Mutating a nanobody against an Arcticibacter response regulator

The target, a response regulator from Arcticibacter, possibly a single domain of it: MREIILVDDEPLINKIHSMLLKSANTALQLSIFNDPTLGLIYVKSAPENKLVLLDINMPVMNAWDFLDNLEESSISIDVVILSSSINPEDITRAGTYKNIKGFLNKPLNKANIMWLINESGLVTELPSLGA

The starting binder, a nanobody (VHH): QVKLQESGGGLVQPGGSLRLSCASSVPLYILESMGWYRQAPGKQRELVAGISRDGDTNYADSVKGRFTISRDDAKNTVFLQMNSLTTEDTAVYYCNAILLPGNGVLLYWGQGTQVTVSS

In silico complex, binder last:
């Protein structure tokens, strides 16, 4: 079961998302960082079995700065970017980073929460895709 | 979870051709698009070619006219035909898929396949 790491400089957003995730699965392991620098230190020290929810715009260190640091340090960890607006330029830019698994609009909705739980390794039924 | 597996890479002489394949664990019509990126040593990963669910294609300027992306829905496979290769095309090539799950965008990657263009 993967730990989900919330990195967003807005404490209320982190609080809301943590409550939604926990209510969907009370066993989910979460870590919350309002300071992206501290979040970065944490993930670099123990990157295994983690999923980072990373706000795209943060004043001291934005998501791209965070991801650049991970790549420079050869850290392999799954990242999902959170944004109020998802645009084509950001999607194209995300393709230049191996670590990015997707973008989700904030605030997260129920479908986003269920998807995140599945990516953390918690079992829920994914849509049947034919096999 | 969408899984992607590349194949078809290798060593080829300048002017030669290679065909890369990317097998998807899911039917292609579920995916918004698939494509190929590449990363040469010391460089950032860059887009090479993409193909949408509707069949629309796009290419990086550096490969237009030489590379062709295509799909075979029956085989859940996307192909990259690479012609007139130069040493500048040497890179690890990564298959990518995009899924749109309502309020988001998900990206999936293969492990990569090495293409080396050398005389």
């Amino acid at each position: 079961m993967r730990e989900i790491i919330l990195v967003d400089d807005e404490p209320l957003i982190n609080k809301i998302h943590s409550m939604l995730l926990k209510s969907a699965n009370t066993a989910l392991q979460l870590s919350i960082f309002n300071d992206p620098t501290l979040g970065l230190i944490y993930v670099k020290s123990a990157p295994e079995n983690k999923l980072v929810l990373l706000d795209i715009n943060m004043p001291v260190m934005n998501a791209w700065d965070f991801l650049d640091n991970l790549e420079e340090s050869s850290i392999s960890i799954d990242v999902v970017i959170l944004s109020s607006s998802i645009n084509p330029e950001d999607i194209t830019r995300a393709g230049t980073y191996k670590n990015i698994k997707g973008f989700l609009n904030k605030p997260l909705n129920k479908a986003n929460i269920m998807w995140l739980i599945n990516e953390s390794g918690l079992v829920t039924e994914l849509p049947s895709l034919g096999a | 979870q969408v899984k992607l597996q590349e194949s078809g890479g290798g060593l080829v002489q300048p002017g030669g051709s290679l065909r890369l394949s990317c097998a998807s664990s899911v039917p292609l019509y579920i995916l918004e698009s698939m494509g190929w990126y590449r990363q040469a040593p010391g460089k950032q990963r860059e887009l090479v070619a993409g193909i949408s669910r509707d069949g629309d294609t796009n290419y990086a300027d550096s490969v237009k006219g030489r590379f062709t992306i295509s799909r075979d829905d029956a085989k859940n496979t996307v192909f990259l035909q690479m012609n007139s290769l130069t040493t500048e095309d040497t890179a690890v090539y990564y298959c990518n898929a995009i899924l749109l799950p309502g309020n988001g965008v998900l990206l999936y990657w293969g492990q990569g396949t090495q293409v080396t263009v050398s005389s």

Residues are numbered sequentially along each chain, not by an antibody scheme. The site spans the target's helical residues I91, T92, G95 and T96, a strand from G102 to N105, a second helix carrying A111, N112 and W115, and the adjoining loops. At the start, the binder's CDR3 lies along that strand, with N103, V105 and L107 making backbone hydrogen bonds to target N105, F103 and K101, and L106 resting against target W115. The binder's framework residues Y37, Q44, R45 and W109 cover the area around target G95 and T96.

Every structure and outcome here is computed; none comes from an assay. Each mutant is compared with the parent sequence, meaning the best design up to that point.

Following N103→E, the target is predicted to be bound less well than by the parent sequence. The CDR3 asparagine lies against target N105 and hydrogen-bonds to it, while the glutamate mutant cannot be placed reliably on the target. A longer, negatively charged side chain may be hard to accommodate beside this backbone pairing. N103 stays.

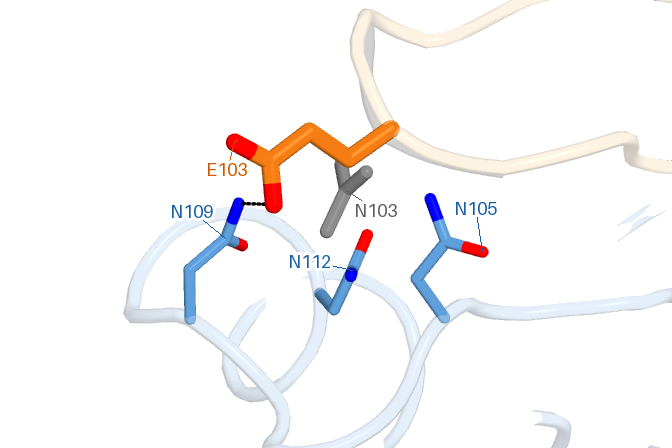
N103→E near target N105, N109 and N112, with the old side chain in gray, the new one in orange and target residues in blue. Throughout, dashed lines are the polar contacts of just the one model drawn; the description keeps to bonds found in a majority of the models.

If Y108→T is made, the binder is expected to bind worse. This CDR3 tyrosine only grazes target W115, yet with threonine the complex becomes uncertain. So light a contact does not explain the loss, though the ring might help support the loop. Y108 is retained.

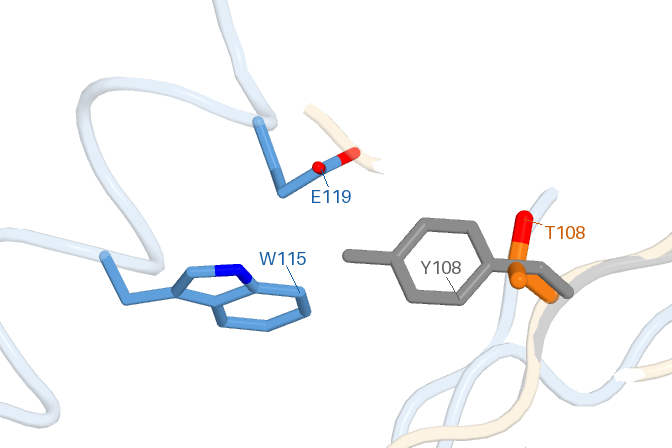
Y108→T with target W115 and E119.

Under V26→I, predicted binding is essentially unaffected. Position 26 is in CDR1, and neither side chain makes lasting contact with the target, so the extra carbon appears to have nothing to engage. The parent sequence keeps valine.

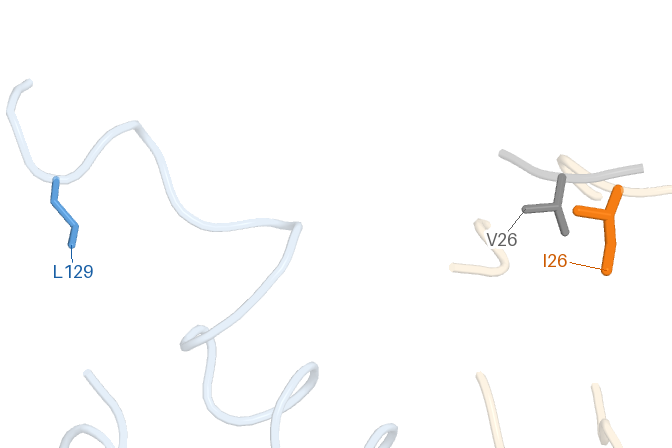
V26→I with target L129.

Following L107→F, the target is bound about as well as by the parent sequence in the prediction. The CDR3 leucine lies against target A94 and K101. Phenylalanine keeps both contacts and the backbone bond to K101, and also reaches target I91, G95 and I100. There seems to be room for a larger hydrophobic group, but the wider contact brings no clear benefit, and leucine stays.

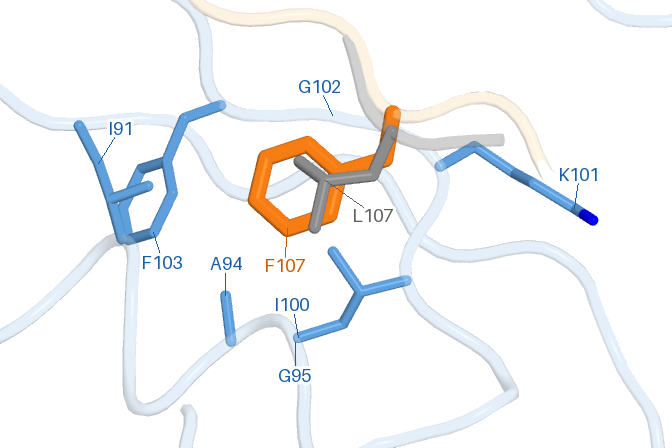
L107→F among target I91, A94, G95, I100 and K101.

If G102→S is made, the binder is predicted to bind better. The CDR3 glycine has no consistent contact, whereas serine brushes target N109, and the neighboring binder N103 gains a hydrogen bond to the backbone of target N105. Serine is less flexible than glycine and adds a small polar group, so it may steady the loop at this polar edge of the site. The mutant becomes the parent sequence.

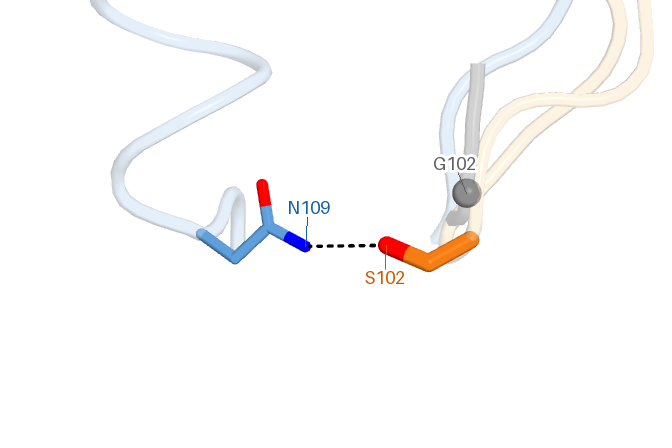
G102→S beside target N109.

Under G104→D + L107→T, computed binding is far worse. In the parent's CDR3, G104 sits lightly against target I86, F103, L104 and N105, and L107 lies against target K101 and pairs with its backbone. The mutant has no dependable binding position. A charge next to hydrophobic residues and the loss of leucine's nonpolar bulk are both plausible causes, but this mutant cannot separate them. Neither mutation is kept.

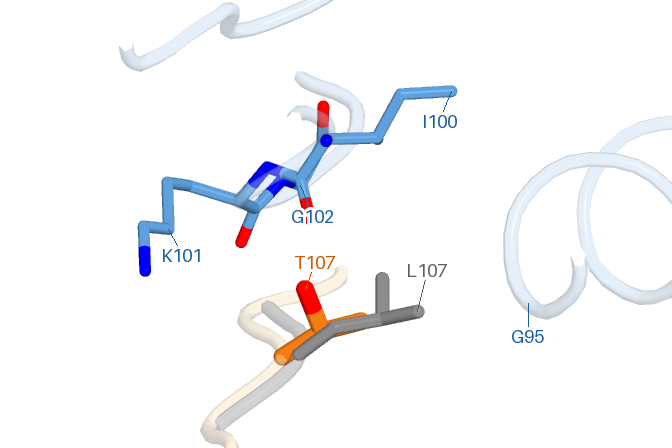
L107→T laid onto the parent's pose, with target G95, I100, K101 and G102.

Following L106→Q, the target is expected to be bound more weakly than by the parent sequence. The CDR3 leucine rests against the indole ring of target W115, and with glutamine the model settles on no clear arrangement. A polar amide is probably a poor substitute for a compact hydrocarbon on this surface. L106 remains.

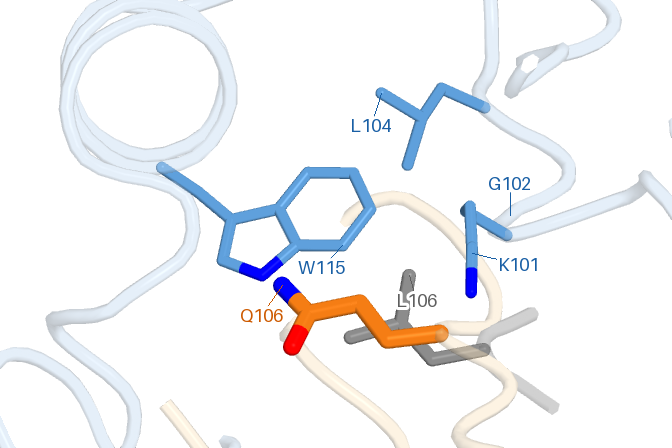
L106→Q with target K101, G102, L104 and W115.

If P101→F is made, the binder is predicted to bind far better. The CDR3 proline makes no lasting contact, but phenylalanine settles against target A111 and W115, and the binder shifts on the target. Binder N103 gains a hydrogen bond from its backbone to target N105 and loses its packing against target N109, while binder V105 and L107 now nestle against target F103 and G102, respectively. The ring likely covers a hydrophobic patch that was going unused, and removing proline may also free the loop to adjust. F101 joins the parent sequence.

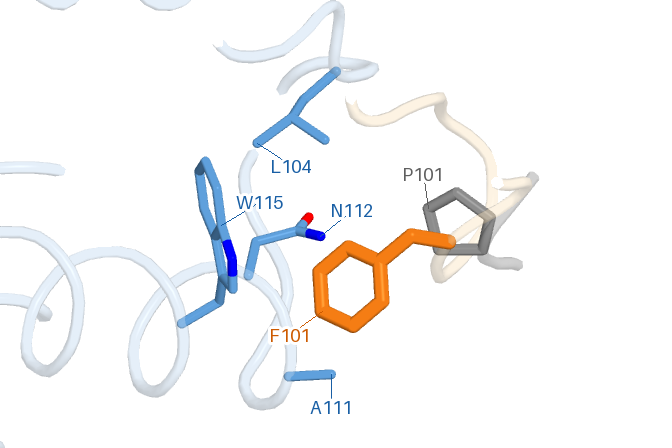
P101→F with target L104, A111, N112 and W115.

Under I98→V, modelled binding is about the same. Isoleucine at this CDR3 position just reaches target I91, and the shorter valine makes no regular contact. That marginal touch appears to contribute little. The parent sequence is unchanged.

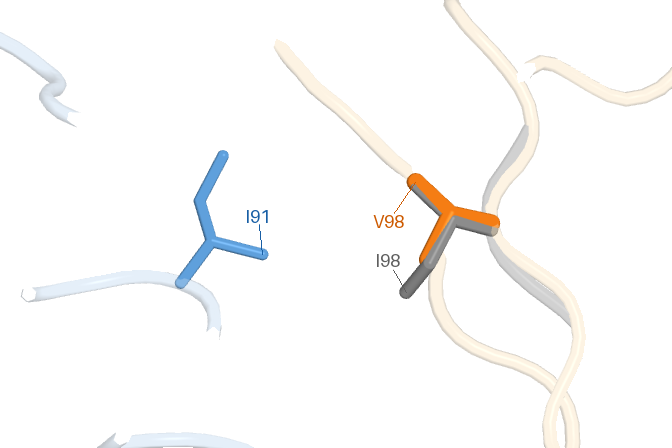
I98→V near target I91.

Following L106→F, the target is predicted to be bound far less well than by the parent sequence. Phenylalanine keeps leucine's contact with target W115 and adds one with target L104, so the contacts alone do not explain the drop. Taken with the glutamine mutant, this suggests that the position needs leucine's size and shape as well as its hydrophobicity. Leucine stays.

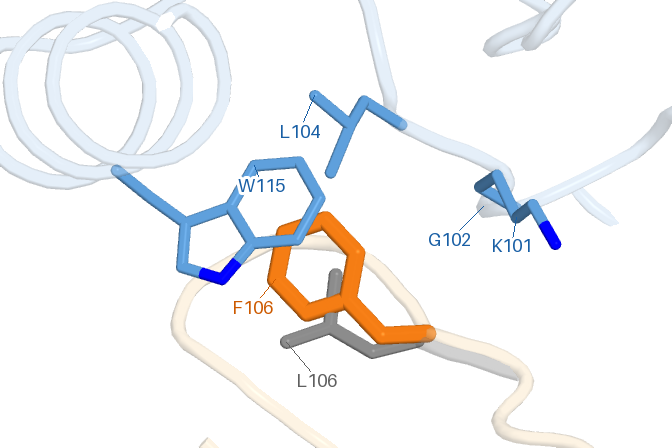
L106→F with target K101, G102, L104 and W115.

If I30→S + N58→R is made, the binder is expected to bind better. In CDR1, serine gives up isoleucine's faint contact with target L129. In CDR2, where asparagine has no persistent contact, the longer arginine lies against target T92 and hydrogen-bonds to it. Binder Y37 also gains a hydrogen bond to the backbone of T92. The new polar contacts offer a plausible explanation, but neither mutation is tested alone, so the gain belongs to the pair. Both enter the parent sequence.

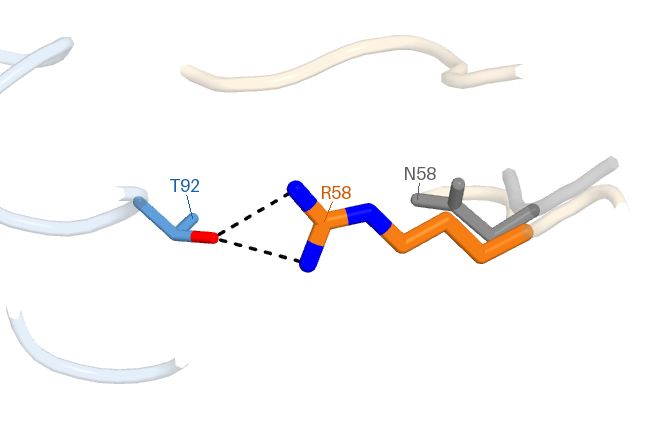
N58→R beside target T92.

Under R53→G + I98→V, predicted binding hardly changes. CDR2 position 53 stays out of regular contact as either arginine or glycine, and this time valine at 98 skims target I91 just as isoleucine does. Neither position seems to bear much of the interface, and the mutations are not carried forward.

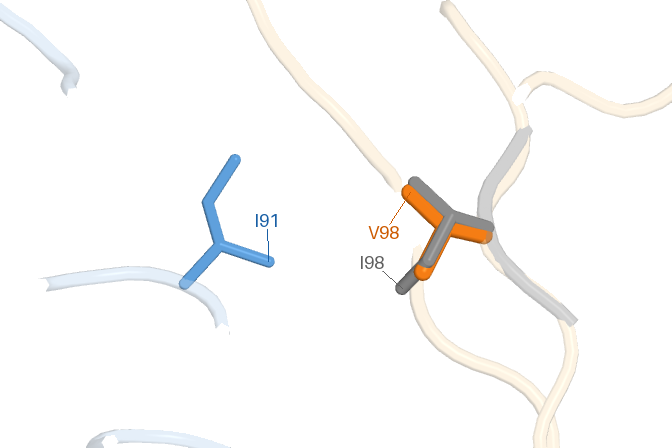
I98→V with target I91.

Following L107→D, the target is bound far less well than by the parent sequence, according to the prediction. Leucine pairs with the backbone of target K101 and lies against target K101 and G102, whereas the aspartate mutant cannot be positioned with any certainty. The nearby lysine does not rescue the acid. Since phenylalanine is tolerated here, the likely requirement is nonpolar bulk that shields the backbone bond from water. L107 is retained.

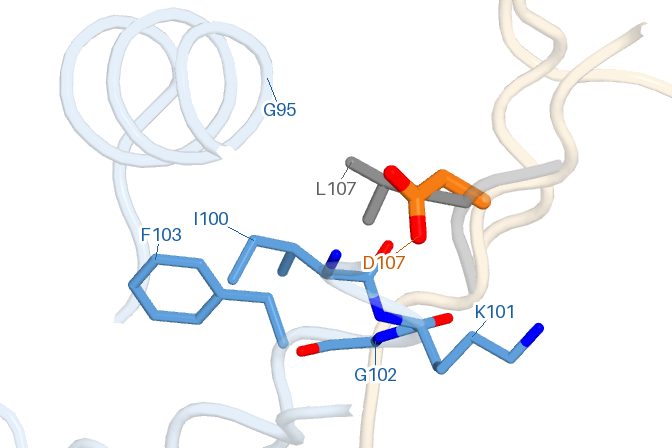
L107→D laid onto the parent's pose, with target G95, I100, K101, G102 and F103.

If N103→S + G104→S is made, the binder is predicted to bind worse. S103 still hydrogen-bonds to target N105, but lacks the asparagine's backbone-to-backbone pairing with it and the bond to target N112. S104 takes up a bond to N112 and presses against target L104, which glycine only skims. Elsewhere, binder R45 and L107 gain contact with target K98 and A94, while binder Y37, V105 and L107 lose their hydrogen bond or side-chain packing with target T92, F103 and G102, respectively. The loop may be seated less well, though either mutation could be responsible. Both are dropped.

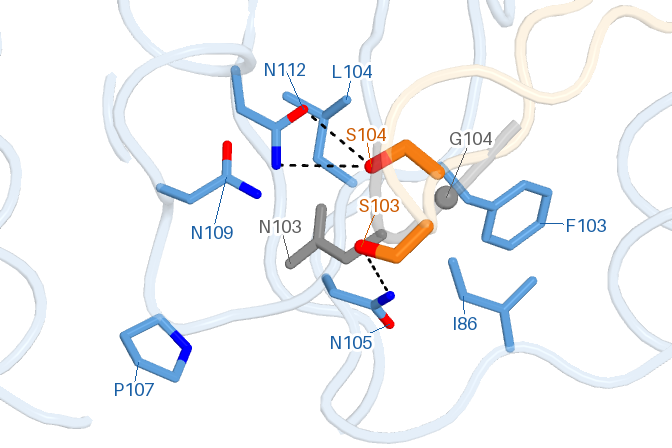
N103→S + G104→S with target F103, L104, N105, N109 and N112.

Under G104→W, computed binding is far worse. In place of glycine's light contacts with target I86, F103 and L104, tryptophan spreads over target L104, N112, W115 and P127, and the binder shifts. Binder I98, V105 and L107 pick up packing against target I91, I86 and A94, but binder F101 loses target A111 and W115, and binder S102 loses the hydrogen bond it makes to target N109 in the parent. The bulky ring appears to displace F101 from its patch. Every mutant with a side chain at 104 fares worse, although only this one isolates the position. Glycine stays.

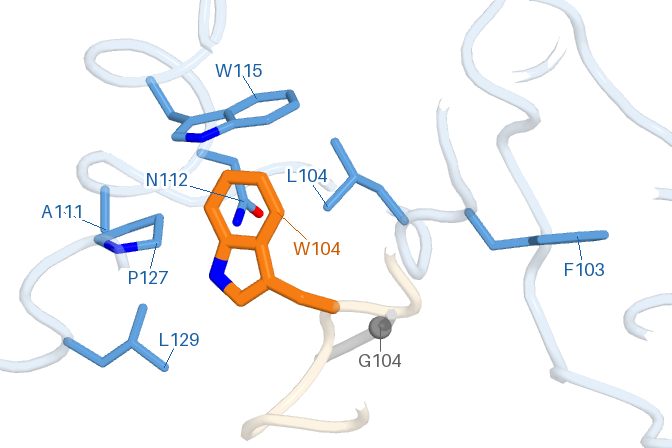
G104→W with target L104, A111, N112, W115 and P127.

Following N103→G, the target is expected to be bound about as well as by the parent sequence. The asparagine's side-chain contacts with target N105 and N112 disappear, but glycine keeps the backbone bonds to N105, and the backbone of binder S102 gains one to N112. This suggests that position 103 contributes mainly through its backbone, and that the glutamate mutant suffers from what it adds more than from what it removes. The parent sequence keeps N103.

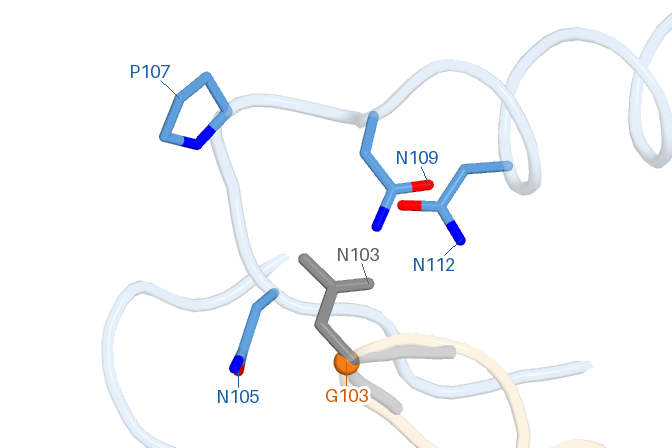
N103→G with target N105, P107, N109 and N112.

The best design overall carries I30→S + N58→R + P101→F + G102→S. It is predicted to bind far better than the starting nanobody, and its interface is modelled with confidence.

Its sequence is: QVKLQESGGGLVQPGGSLRLSCASSVPLYSLESMGWYRQAPGKQRELVAGISRDGDTRYADSVKGRFTISRDDAKNTVFLQMNSLTTEDTAVYYCNAILLFSNGVLLYWGQGTQVTVSS

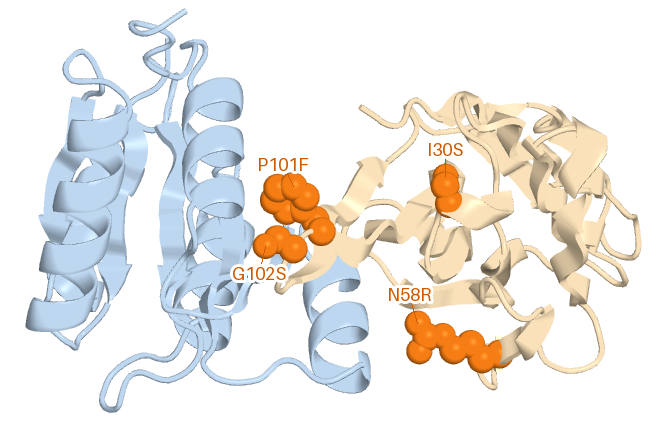
The whole final complex, with the target in pale blue, the binder in pale orange and the side chains that differ from the start as orange spheres.

For this target, the predictions favor a CDR3 whose backbone at 103, 105 and 107 pairs with target N105, F103 and K101, with hydrophobic side chains alongside. These are phenylalanine at binder 101 over target A111 and W115, valine at 105 against target I91 and F103, leucine at 106 against W115, and leucine or phenylalanine at 107. The turn of the loop does best with small residues: serine at 102 facing target N109, asparagine or glycine at 103, and glycine at 104. On the other side of the site, binder Y37, Q44, R45, L47 and W109 cover target T92, G95 and T96, joined by arginine at 58, which is favored in combination with serine at 30.

The predictions argue against acidic residues at binder 103 and 107, bulk at 104, either glutamine or phenylalanine at 106, and threonine in place of Y108. The changes tried at 26, 53 and 98 make little difference. A larger contact area is not enough by itself: the added ring that improves predicted binding is the one that covers target A111 and W115 while leaving the strand pairing in place.